# Designing a minibinder against a MazG domain protein

The target is a bacterial MazG nucleotide pyrophosphohydrolase domain protein. Its binding site combines helices and loops, with acidic side chains beside a small nonpolar patch.

Target sequence, possibly one domain of the protein: MEIIDPIEIHKLAMEKGWWEKKREVPELLCLIHSEVSEALEGYRNHIPPGDKGSLNEELADVVIRIWDMCAHLGIDIAHEVNKKHEFNKTRPHRHGNKRC

Starting minibinder, 93 residues: SNLEIRIRDRPDARLIYVSAEGKQANILVDFEKKQIWIFSGGKTWIIDMSGGIPVLTDSDGNKTVVNDNPDSLPSDLPEEVKRVIADNIREVQ

A model of the two together, with the target as the first chain:
Amino acid sequence: MEIIDPIEIHKLAMEKGWWEKKREVPELLCLIHSEVSEALEGYRNHIPPGDKGSLNEELADVVIRIWDMCAHLGIDIAHEVNKKHEFNKTRPHRHGNKRC
Amino acid sequence: SNLEIRIRDRPDARLIYVSAEGKQANILVDFEKKQIWIFSGGKTWIIDMSGGIPVLTDSDGNKTVVNDNPDSLPSDLPEEVKRVIADNIREVQ
């Protein structure tokens, strides 16, 4: 089974009316943060994988929100991820990454 | 500044990523419904060809008749994006 594409995610979101209210980038980013917080709660509460509110389910929601936003803006997120991954192959071993 | 086009095919659709003139667009060509969806900069355009004549609906809901000439498409889209759209209008028709 092939993974769904962000364009397909966004078309479905548009068809379901989820974008009827205009949302600006700061709000979209806040909604992503909110979903990450739900993922943390699922982890802290030991919700079993596959159950509603679990870490696994909430992480899928995080990815969907990011991909939906990228398609909305015309960003090719898969291309951006590939570029970053190739760049990371050239980075020095951990001592050069104080921040991350 | 550079034109970049990436295409990902699906059984019933073509997914197109265009970067041109400092702008980016995501395009879905739905061959079953005879529609082209364009997403760019938080705006959406839908070209519906199911009635035989292409009709474009913009983000404000305004409808205009368009065709396979890029000049018939909204001027706020980059020229290279309009060419990609026009080529796919021909292919759906």

All structures and outcomes here are computed, and none comes from a measurement.

The site lies mainly within target Glu2 to Glu15 and Cys70 to Ala78, and the binder faces it with its strands and their connecting loops. Each variant makes one substitution in the parent sequence, meaning the best design so far, and is compared with that parent.

## 1. I27Y

What happens when binder Ile27, in strand 3, becomes tyrosine?

Prediction: I27Y is expected to weaken binding. Both residues only graze target Ile7. Binder Asn26 moves its hydrogen bond from the backbone of target Ile75 to that of Ala71, and binder Phe39 gains contact with target Ile7. The bulky ring may disturb the binder's own packing and shift its neighbors.

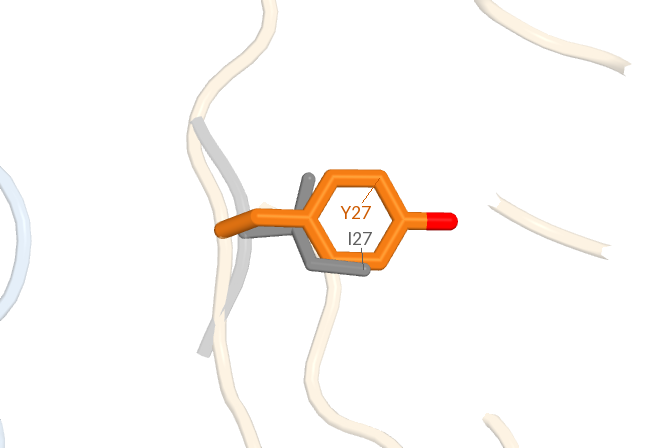
Close-up of I27Y, with the old side chain gray and the new one orange; target residues, blue in other close-ups, are too distant to be drawn. Throughout, dashed lines are the polar contacts of just the one model drawn; only those that persist from model to model count as bonds in the text.

## 2. Y17L

How does leucine fare in place of binder Tyr17, in strand 2?

Prediction: Y17L is modelled to bind worse. Tyrosine hydrogen-bonds to target Asp5 and rests against target Ile7 and Asp76. Leucine keeps the packing but has no hydroxyl for the bond. That loss probably outweighs gains elsewhere, including a salt bridge from binder Arg10 to target Asp5.

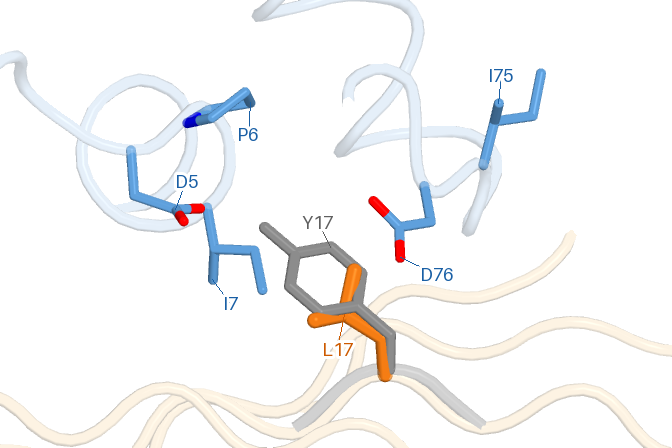
Y17L beside target Asp5, Ile7 and Asp76.

## 3. Y17I

What does isoleucine do at the same binder position?

Prediction: Y17I is predicted to be strongly deleterious. No reliable bound arrangement emerges, so contacts cannot be compared. Isoleucine lacks the hydroxyl, as leucine does, and its branching next to the backbone may make it a poorer fit still.

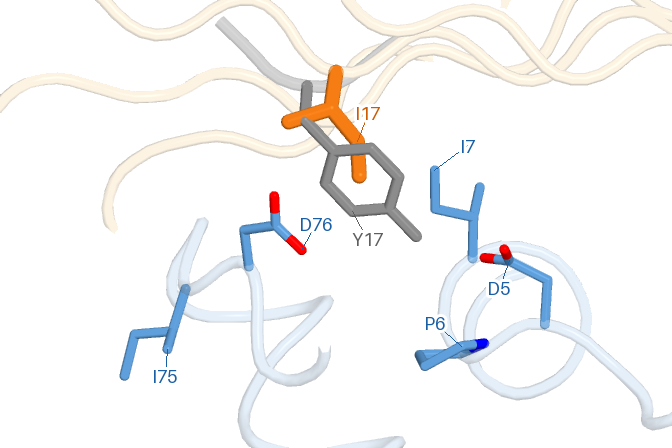
Y17I with target Asp5, Ile7 and Asp76.

## 4. Y17W

What if binder Tyr17 becomes the larger aromatic tryptophan?

Prediction: Y17W is predicted to be neutral, and tyrosine stays. Tryptophan gives up the contacts with target Asp5 and Ile7, but still lies against Asp76 and hydrogen-bonds to the backbone of target Gly74. This alternative bond, along with added contacts from binder Asn26, Leu28 and Phe39, may offset the losses.

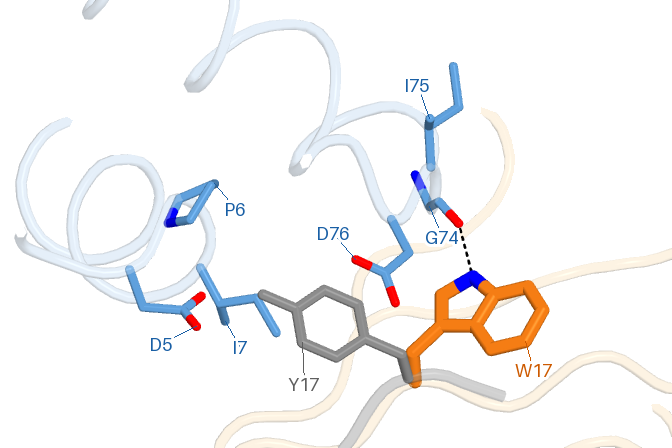
Y17W among target Asp5, Ile7, Gly74 and Asp76.

## 5. E4S

What follows from replacing binder Glu4, in strand 1, with serine?

Prediction: E4S is expected to strengthen binding greatly, and this variant becomes the parent sequence. Glutamate only brushes target His79, and serine makes no lasting target contact. Elsewhere, binder Arg8 gains a salt bridge to target Glu2, binder Arg10 hydrogen-bonds to the backbone of target Ile3, and binder Tyr17 settles against target Asp5. Binder Arg6 leaves target His79.

Removing a negative charge plausibly eases the approach to an acidic surface, or frees nearby arginines to engage it.

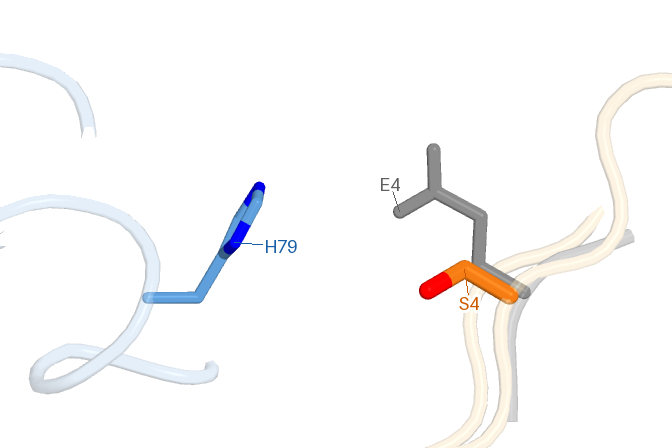
E4S near target His79.

## 6. S59D

How does the design respond to aspartate at binder Ser59, in a loop?

Prediction: S59D leaves computed binding about the same and is not kept. Serine has no persistent partner on the target, whereas aspartate forms a salt bridge with target Lys22. This pair lies outside the main site, where competition from water may leave it little net value.

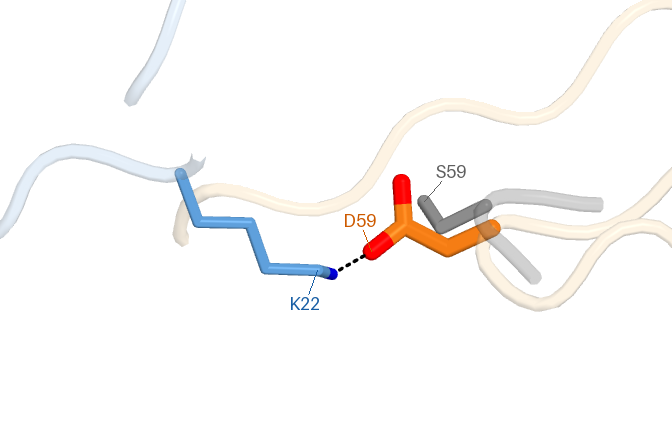
S59D beside target Lys22.

## 7. D30V

What is the effect of valine at binder Asp30, in strand 3?

Prediction: D30V is modelled to bind far worse. Aspartate forms a salt bridge with target Lys11, which a nonpolar valine cannot do. The variant cannot be placed on the target with confidence, so the importance of that charge pair remains an inference.

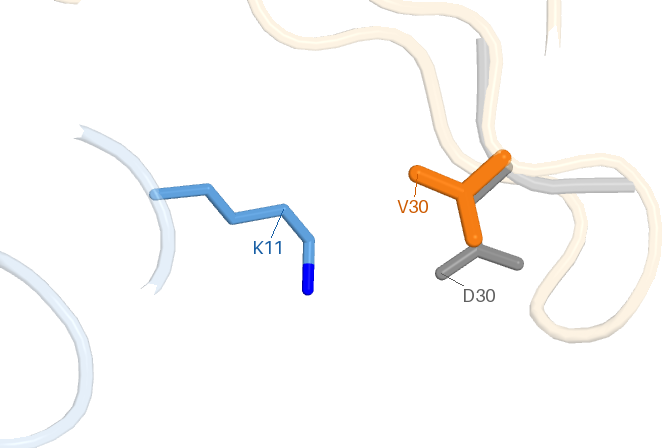
D30V with target Lys11.

## 8. I27L

Does it matter if binder Ile27 becomes its isomer, leucine?

Prediction: I27L is predicted to be neutral, and the parent sequence stands. Either side chain makes only glancing contact with target Ile7. Binder Arg10 loses its hydrogen bond to the backbone of target Ile3 at no evident cost, suggesting that this bond is not the main source of the E4S benefit.

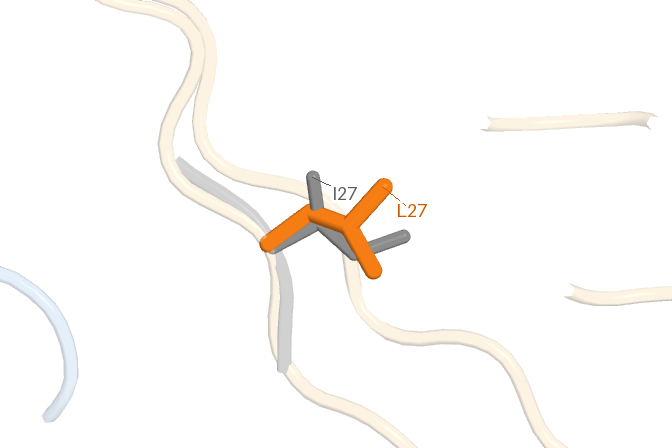
I27L, with no target residue near enough to draw.

## 9. T44A

What happens when binder Thr44, in strand 5, is shortened to alanine?

Prediction: Little change in binding is expected from T44A, which is not carried forward. Threonine rests on target Met14, which alanine scarcely reaches, and binder Tyr17 stops packing against target Asp5. New contacts may compensate: binder Leu28 meets target Glu8, and binder Phe39 meets target Ile7 and Lys11.

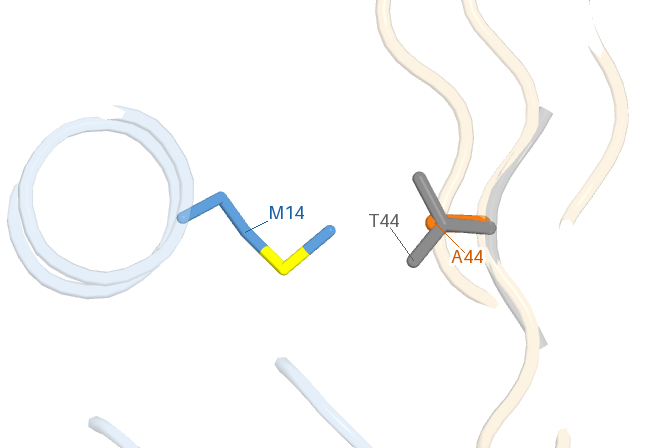
T44A beside target Met14.

## 10. I27Y

How does tyrosine at binder position 27 fare now that the parent sequence carries E4S?

Prediction: I27Y is again predicted to be deleterious. Contact with target Ile7 stays marginal. Binder Asn26 once more bonds to the backbone of target Ala71, this time losing its packing on target Gly74. Since leucine is tolerated, the position seems to prefer an aliphatic side chain, perhaps to support the binder's fold.

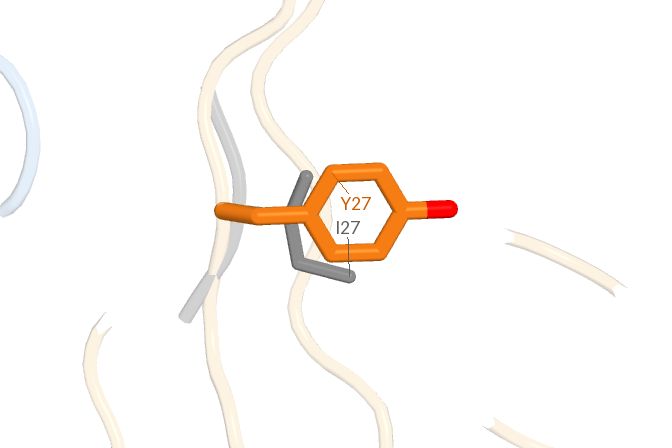
I27Y, with no target residue within drawing range.

## 11. R8H

What does histidine do in place of binder Arg8, in strand 1?

Prediction: Weaker binding is computed for R8H. Arginine forms salt bridges with target Glu2 and Asp5, while histidine offers only a hydrogen bond to Glu2. Being shorter and mostly uncharged, it is probably a poorer match for this acidic cluster.

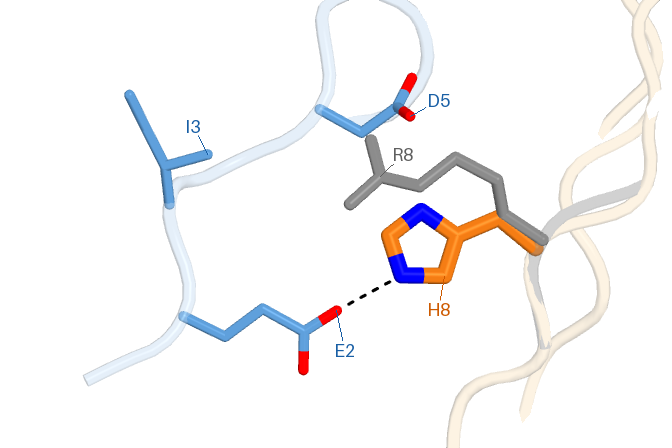
R8H with target Glu2, Ile3 and Asp5.

## 12. I16V

What comes of changing binder Ile16, in strand 2, to valine?

Prediction: I16V is expected to bind worse. Both residues hardly reach target Ile7, and the contacts do not explain the result. The missing carbon could matter to packing within the binder.

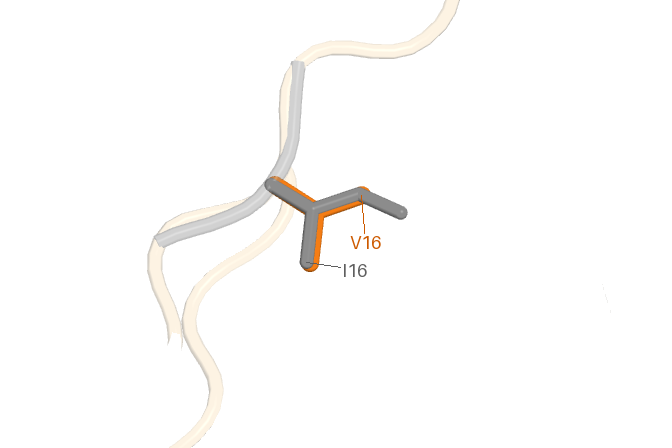
I16V, with no target residue close enough to appear.

## 13. Y17R

How does arginine compare with tyrosine at binder position 17?

Prediction: Y17R is predicted to weaken binding. Arginine forms salt bridges with target Asp5 and Asp76 and keeps the packing on Ile7 and Asp76, but no longer packs against Asp5. Binder Arg6 and Asn26 also gain contacts, so the contacts alone do not account for the decline. Only tryptophan matches tyrosine among the replacements tried, which suggests that an aromatic ring with a hydrogen-bond donor matters more here than complementary charge.

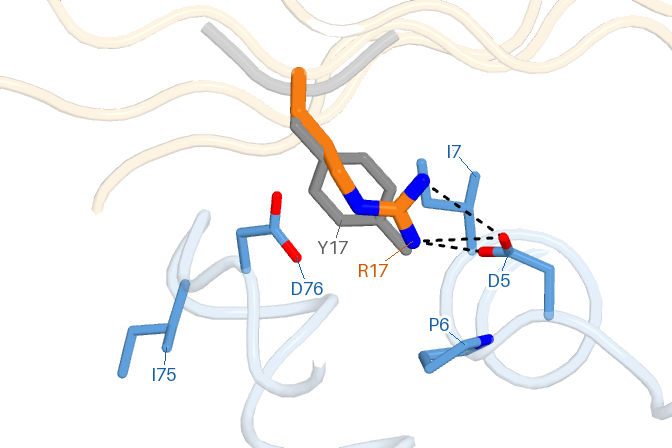
Y17R among target Asp5, Ile7 and Asp76.

## 14. L28A

What happens when binder Leu28, in strand 3, is shortened to alanine?

Prediction: L28A is predicted to be beneficial and joins E4S in the parent sequence. Leucine presses against target Ile7 and Lys11, whereas alanine only skims them. Binder Arg8 now packs against target Asp5, and binder Asp30 against target Lys11, although Asp30 also nears the like charge of target Glu15. The smaller side chain may let the surrounding salt-bridge partners sit closer together.

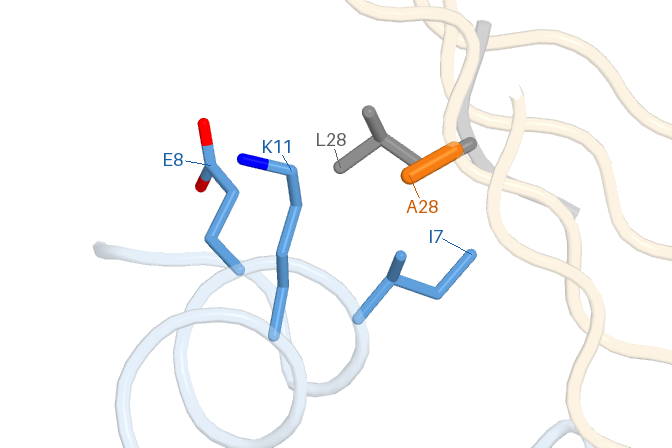
L28A with target Ile7, Glu8 and Lys11.

## 15. R10N

What is the effect of asparagine at binder Arg10, in strand 1?

Prediction: Much weaker binding is expected for R10N. Arginine's salt bridges to target Glu2 and Glu8 give way to a hydrogen bond and packing with Glu8 alone. Binder Phe39 also loses contact with target Lys11. As at binder position 8, length and positive charge appear to suit these acidic partners.

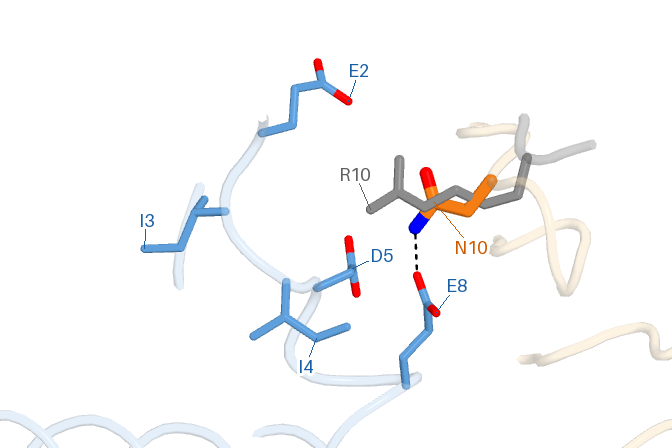
R10N near target Glu2, Asp5 and Glu8.

## 16. G42H

What if binder Gly42, in a loop, becomes histidine?

Prediction: G42H is modelled to bind worse. Glycine makes a backbone-to-backbone hydrogen bond with target His72. Histidine still hydrogen-bonds to His72 and packs against it and target Leu73, but the backbone pairing is gone, as is the salt bridge from binder Arg8 to target Glu2. Glycine may allow a loop shape that histidine adopts less easily.

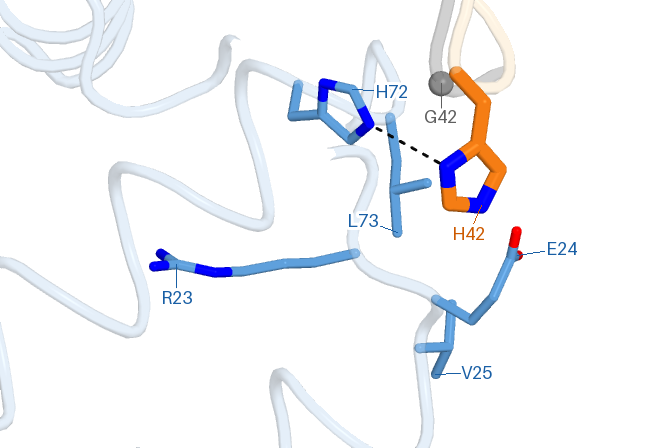
G42H with target His72 and Leu73, and Arg23 to Val25.

## 17. I36V

How does valine fare in place of binder Ile36, in strand 4?

Prediction: I36V is predicted to be neutral and is not adopted. Neither residue keeps steady contact with the target. The salt bridge from binder Arg8 to target Glu2 disappears here too, so its loss alone is unlikely to explain the G42H result.

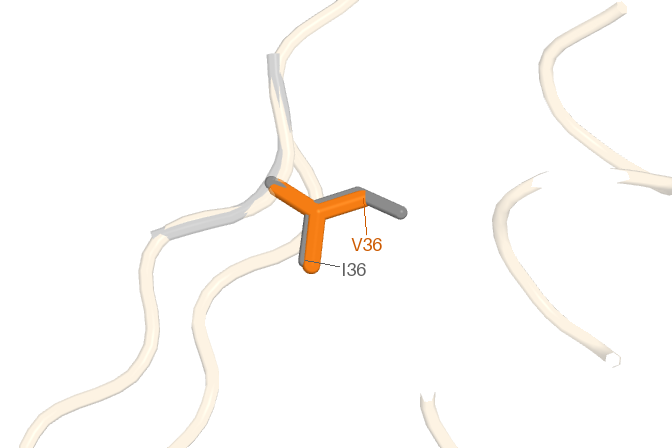
I36V, with no target residue near enough to show.

## The resulting design

The best design overall is E4S+L28A. It is predicted to bind far better than the starting minibinder, and its interface is modelled with confidence.

Final sequence: SNLSIRIRDRPDARLIYVSAEGKQANIAVDFEKKQIWIFSGGKTWIIDMSGGIPVLTDSDGNKTVVNDNPDSLPSDLPEEVKRVIADNIREVQ

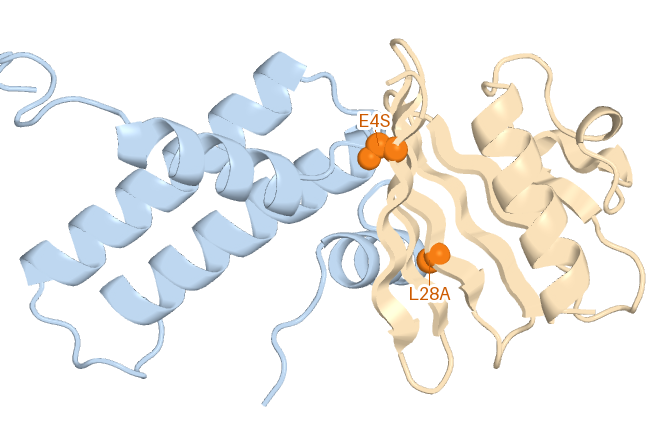
The whole final complex, with the target pale blue, the binder pale orange and the side chains changed by E4S+L28A as orange spheres.

## What this target wants from a binder

The predictions favor long, positive side chains along binder strand 1: Arg8 and Arg10 for target Glu2, Asp5 and Glu8, with serine preferred to glutamate at binder position 4. Binder position 17 suits an aromatic hydrogen-bond donor. In strand 3, they favor a small residue at position 28, opposite target Ile7 and Lys11, and aspartate at position 30 to pair with that lysine. Glycine at binder position 42 preserves the backbone pairing with target His72.

Binder Leu15, Trp37 and Phe39 cover the target helix from Ile7 to Glu15, while binder Arg6, Gln24, Asn26 and Gly41 meet target Leu73 to Asp76. These positions are not varied, so their preferences remain open.

The predictions disfavor neutral replacements for binder Arg8, Arg10 or Asp30, nonaromatic residues at position 17, and histidine at position 42. They also caution against enlarging binder Ile27 to tyrosine or trimming Ile16 to valine, even though both hardly touch the target. An added contact need not improve predicted binding: both retained substitutions shorten a side chain and appear to help other residues engage.